How does a binder grip a mostly greasy surface with charges at its edges? That is the problem posed by this site on phosphoserine phosphatase from Bacillota, where helices display aromatic and aliphatic side chains that offer few hydrogen bonds to guide a partner into place.

Target sequence: MNVFDFDNTIYDGETLIDFALHYVKTDPKIWKYVPKLLVICFKDAFHLFTVEEAIEAYASFLEGYFIHIKTLDEDVVKFWDKNEKKIKPWYNEVRRDDDIVVSGSTDFLLDEIMKRIGIKNYVGSSIDKKTGKFKRLCFLENKVKIFNELYPGAHIDNFYTDSMNDKAMMDISDHVFLVNGNKIEQIK

Starting minibinder, 66 residues long: MKKELFERFMRIIEMLEGIDEYMRKVMALGRPPTEEEIKEMEEMIERFFEAIDELKRKIREAEKEQ

Predicted structure:
């Protein structure tokens, strides 16, 4: 089977960040959270966080802002109407019907785009919409645990990711492809 | 060179500070941002991410040279 990360792998960008920035023009209340979000993006981009610190920073943002959104489901639809074009063309060249996406992105964002592009097998992080807290964290070693629970006995032939931080998934995969923009390089 | 990479890194930090200052100024006005203020904010954010992408590219280039 082939397994894919989503953000910066199939999707050109970070879905949660892009979704938050969707509100800059429509909801001025997000403006007070944007500098904090950009600091998180900066530290994440240059690996200045531990994984625990990154999770806490993203959770703090979700709890601070997303619990105030009353139109989340409609906003997700509008977001993907604009951003579906950021699905990378290279994915269509390798895709198979049994592809599995294992992503740190949230289920509420993934559900819509996976339906649109026709990926049936996927899992992300789960958020309690009332509190903004993570119920399930699909990061690092948790990706392997979640994958094994949902797809017991499945074998990973090819794993595609943009990040060396997916070491646990890499270790259980026969072949690993590092994605940078539209450039794909086999590293295992 | 390492000096260029450090200067680019510091410029991104300055962009963050500029975005924060601009948002605080606009929010302090006690009214919704105008279309022009929103567009300026979007452009500042776009430039910030462009600078991050360029620095990441320069770092990869420097690693390949030595």

The binder's two helices, joined by a loop, lie along a strip running from target P28 and W31 past L38 to F42 and F46. Each trial makes changes to the reference, meaning the best binder so far. All structures and outcomes here come from computation, and none has been measured.

In trial 1, what does D20Y/I38Q do to the starting design?

Prediction: Predicted binding is greatly reduced. In the reference, binder D20 rests against target P35, and binder I38 against target K25. The variant cannot be placed reliably on the target, so there are no new contacts to show whether the bulky tyrosine or the polar glutamine is responsible.

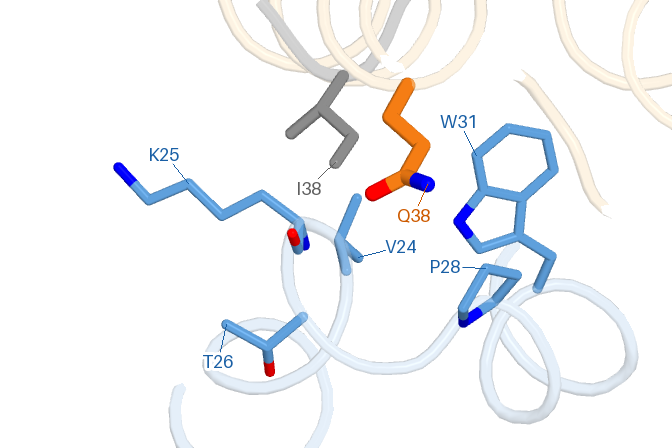
I38Q near target V24, K25, P28 and W31, with the old side chain gray, the new one orange and target residues blue. These views use one predicted model apiece and draw its polar contacts as dashes; the discussion ignores those that don't recur across predictions.

How does L16E/M41K fare in trial 2?

Prediction: The pair is predicted to be very harmful. Binder L16 normally meets target L38 and V39, while binder M41 meets target W31. No trustworthy complex emerges for the variant, plausibly because burying charges against these nonpolar side chains would strip away their water without offering a partner.

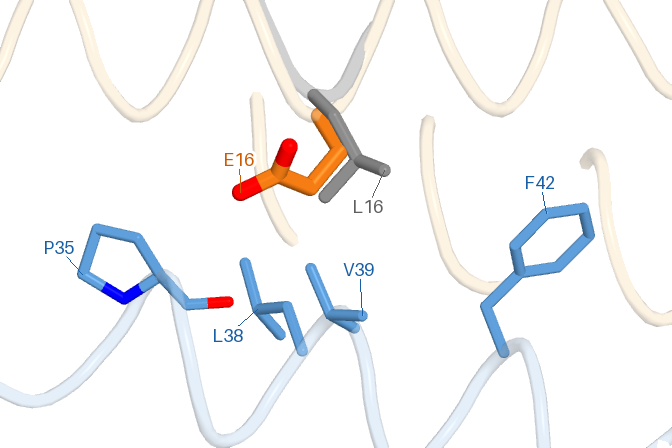
L16E beside target P35, L38, V39 and F42.

What follows from P32F/L55T in trial 3?

Prediction: Predicted binding is improved, and this becomes the reference. Binder P32 had no steady partner, whereas phenylalanine reaches target P28, probably extending the nonpolar interface into the loop. Binder T55 retains leucine's contact with target F46. Elsewhere, binder K56 gains a salt bridge to target D162, and binder F9 switches from target F42 to F46. Neither change can be credited alone.

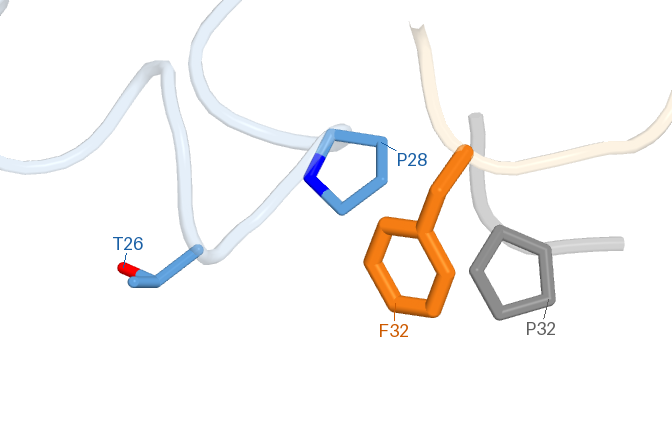
P32F with target T26 and P28.

Trial 4 introduces I38W/K56W. What happens?

Prediction: Modelled binding is sharply reduced. Binder I38 lay against target K25, while binder K56 touched target F46 and held target D162 through a salt bridge and a hydrogen bond to its backbone. The variant's placement is uncertain. Tryptophan cannot supply that salt bridge, and its bulk may be hard to fit at either position.

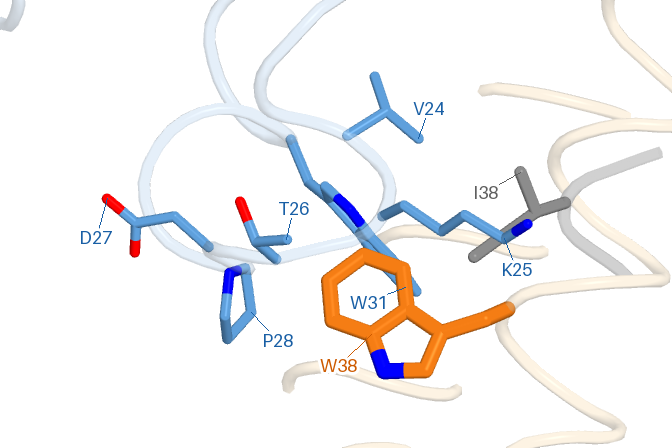
I38W among target V24, K25, P28 and W31.

What is the effect of I45K/R60E in trial 5?

Prediction: These changes are predicted to be harmful. The binder sits differently, with K45 against target F42, whereas I45 had met target L21 and L38. Binder E60 loses arginine's salt bridge to target E185 and finds no steady partner. A charge in the greasy centre and a reversed charge at the edge could both contribute.

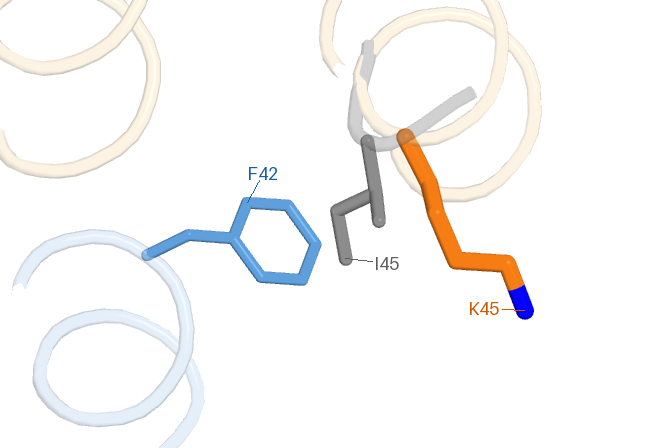
I45K near target F42, with the old binder laid onto the new pose.

How does V26L/K64M compare with the reference in trial 6?

Prediction: Predicted binding is reduced. Binder residue 26 contacts target W31 both before and after, and binder residue 64 only grazes target E185 in either form. The contacts do not explain the loss.

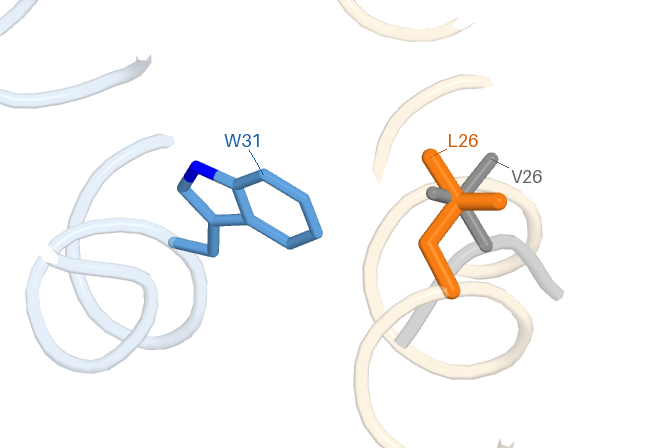
V26L next to target W31.

What does L16M/I52A bring in trial 7?

Prediction: The result is reduced predicted binding. Binder M16 keeps leucine's partners, target L38, V39 and F42. Binder I52, however, nestled against target F42 and F46, and alanine merely brushes F46. Lost bulk beside these rings is a likely cause, although the more flexible methionine may share responsibility.

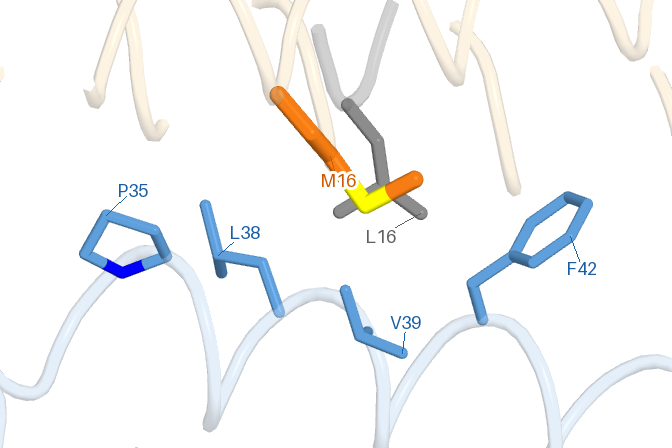
L16M facing target P35, L38, V39 and F42.

In trial 8, what comes of F9L/R60L?

Prediction: Predicted binding is essentially unchanged, and the reference stays. Binder F9 touched target F46, while leucine touches both F42 and F46. Binder residue 60 trades its salt bridge with target E185 for nonpolar contact with target L178. Both positions seem tolerant, unless opposing effects cancel.

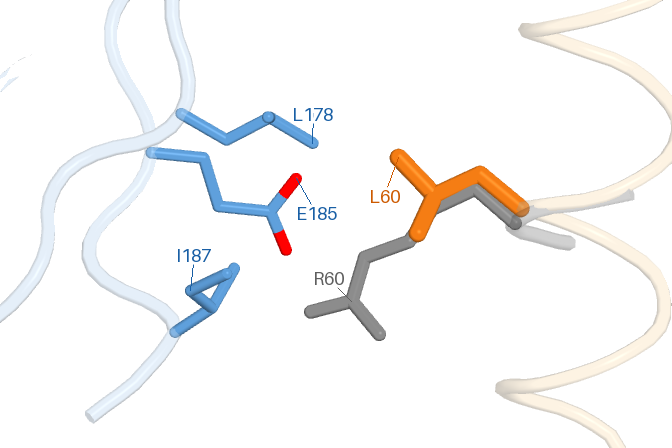
R60L with target L178, E185 and I187.

Where does I12F/I38E leave the design in trial 9?

Prediction: The pair is predicted to be harmless, but brings no clear gain and is not kept. Binder residue 12 still meets target F42 and F46, and binder residue 38 still lies along target K25, which gains a salt bridge from binder E42. The nearby lysine may make glutamate acceptable at binder position 38.

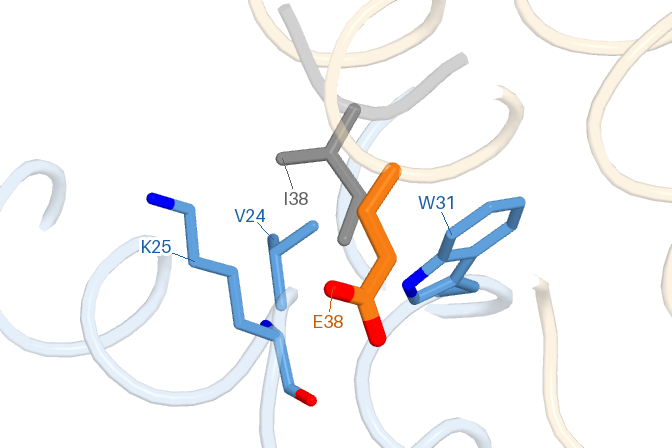
I38E beside target V24, K25 and W31.

What happens with M23A/R57E in trial 10?

Prediction: Predicted binding is greatly improved, and both changes enter the reference. Binder M23 spanned target W31, V34 and P35, whereas alanine touches only W31. Binder E57 gives up arginine's faint contact with target N180. Meanwhile, binder F9 reaches target F42 and binder M41 reaches target V34. A small residue at 23 may let the helices settle more comfortably, but the contacts do not clearly explain so large a gain, and the charge reversal may also matter.

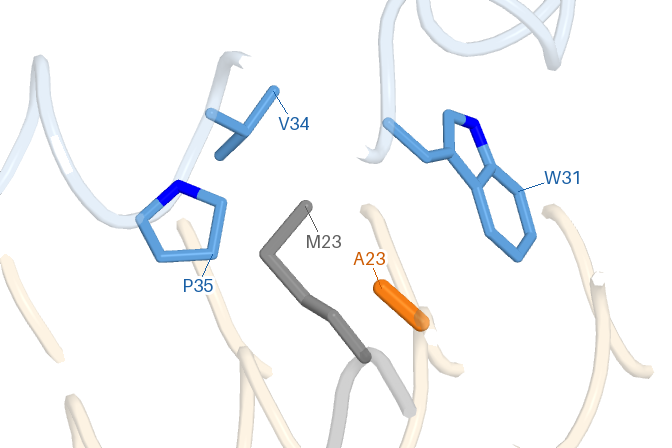
M23A opposite target W31, V34 and P35.

Trial 11 makes the changes L5I/M41L. How does the design respond?

Prediction: Together they are predicted to be helpful, giving a new reference. Binder residue 5 has no steady target contact in either form. Binder L41 keeps methionine's contact with target W31 but lets go of V34. Binder Y22 now joins in against target W31, binder F32 reaches target T26, and binder E35 forms a salt bridge with target K25. The gain may come from this rearrangement around the tryptophan and the loop.

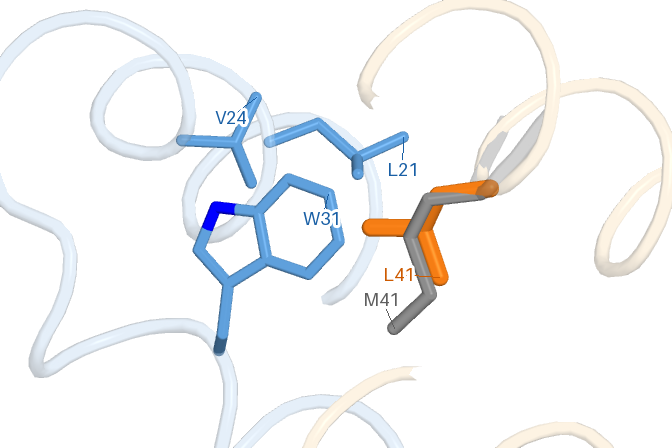
M41L near target L21, V24 and W31, with the old binder laid onto the new pose.

What does F32M/R60M do in trial 12?

Prediction: Computed binding stays about the same, so the reference stands. Like phenylalanine, binder M32 covers target T26 and P28, suggesting that a ring is not required. Binder M60 stays against target L178 but loses the salt bridge to E185, while binder E57 gains a hydrogen bond to target N180.

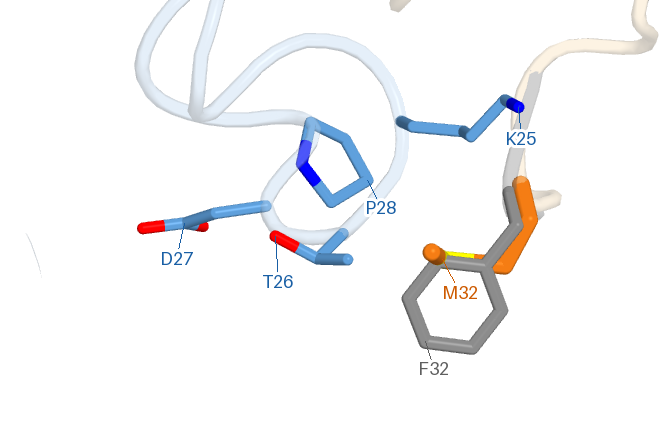
F32M alongside target K25, T26, D27 and P28.

How does V26L/R31Y turn out in trial 13?

Prediction: It is predicted to be very harmful. Binder L26 still meets target W31, and binder Y31 loses arginine's glancing contact with target P28. Elsewhere, binder Y22 leaves target W31, and binder I13 and L16 leave target F42. Both trials containing V26L lose ground, hinting that the longer side chain disturbs the fit, although neither isolates it.

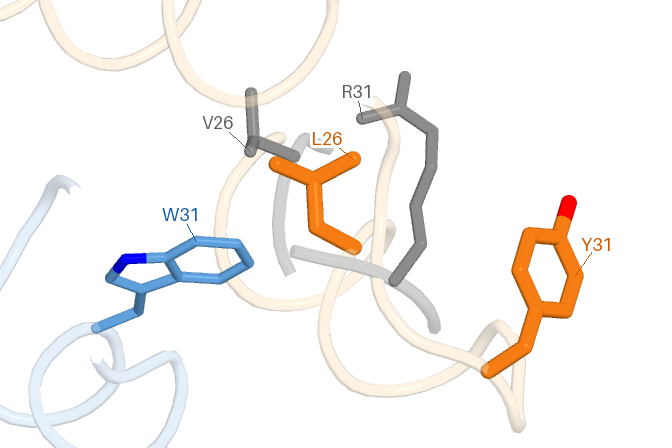
V26L/R31Y with target W31.

What results from L16Q/P33L in trial 14?

Prediction: Predicted binding is strongly reduced. Binder Q16 hydrogen-bonds to the backbone of target P35 and keeps V39, but abandons target L38 and F42. Binder L33 retains proline's contact with target W31 and loses P28. The hydrogen bond may not repay the lost nonpolar contact, and removing proline may loosen the loop.

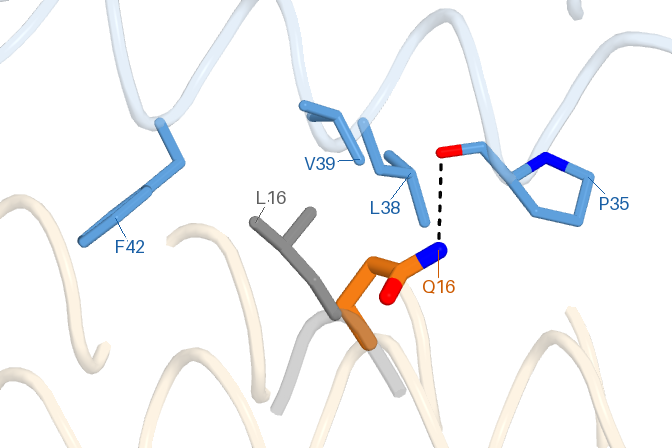
L16Q near target P35, L38, V39 and F42.

In trial 15, what is the effect of I45L/R60M?

Prediction: Expected binding is reduced. Binder I45 bridged target L21 and L38, but leucine reaches only L38. Binder residue 60 moves from target L178 and E185 to N180 and K183. Because R60M is tolerated alongside F32M, suspicion falls on I45L, whose different branching may suit this spot less well.

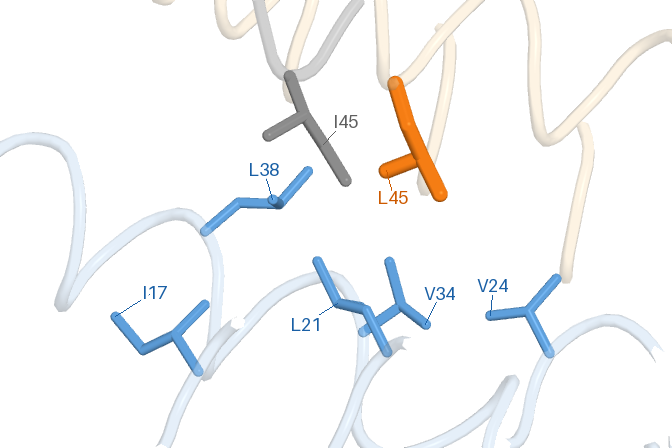
I45L among target I17, L21, V24, V34 and L38.

How does P33W/I38L fare in trial 16?

Prediction: The combination is predicted to be harmful. Binder W33 exchanges proline's partners, target P28 and W31, for V24 and K25, hydrogen-bonding to their backbones. Binder I38 touched target V24, K25 and W31, whereas leucine keeps only K25. Binder L16 and I19 also lose target F42 and L38, respectively, so the new loop contacts may come at the centre's expense.

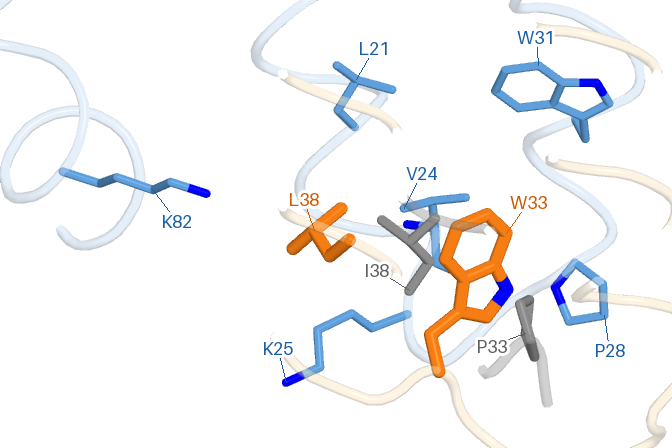
P33W/I38L with target V24, K25, P28 and W31.

The best design is the reference from trial 11. It carries L5I/M23A/P32F/M41L/L55T/R57E, and its predicted binding is greatly improved over the start, with a confidently modelled interface.

Final sequence: MKKEIFERFMRIIEMLEGIDEYARKVMALGRFPTEEEIKELEEMIERFFEAIDETKEKIREAEKEQ

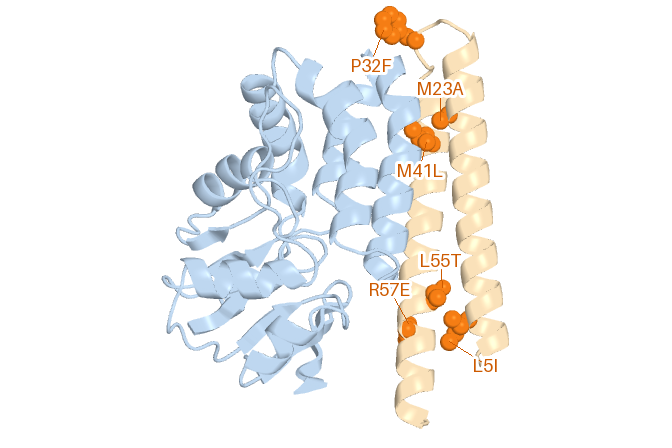
The final complex, with the target pale blue, the binder pale orange and side chains that differ from the start as orange spheres.

For this target, the predictions favor a continuous nonpolar face with carefully sized side chains. Binder L16, I45, F48 and F49 surround target L38, while binder F9, I12, I52 and I59 cover the patch formed by target F42 and F46. Around target W31, the favored binder set is aromatic Y22, small A23, compact V26 and P33, and aliphatic I38 and L41. Phenylalanine or methionine at binder position 32 extends this face to target P28.

At the edges, binder E35 pairs with target K25 and binder K56 with target D162, whereas the salt bridge from binder R60 appears replaceable. Because the changes come in pairs, single-position rules remain inferences. Within that limit, the predictions favor avoiding polar or charged residues at binder position 16, charges at 41 and 45, leucine at 26 or 45, a shortened side chain at 52, and replacement of P33.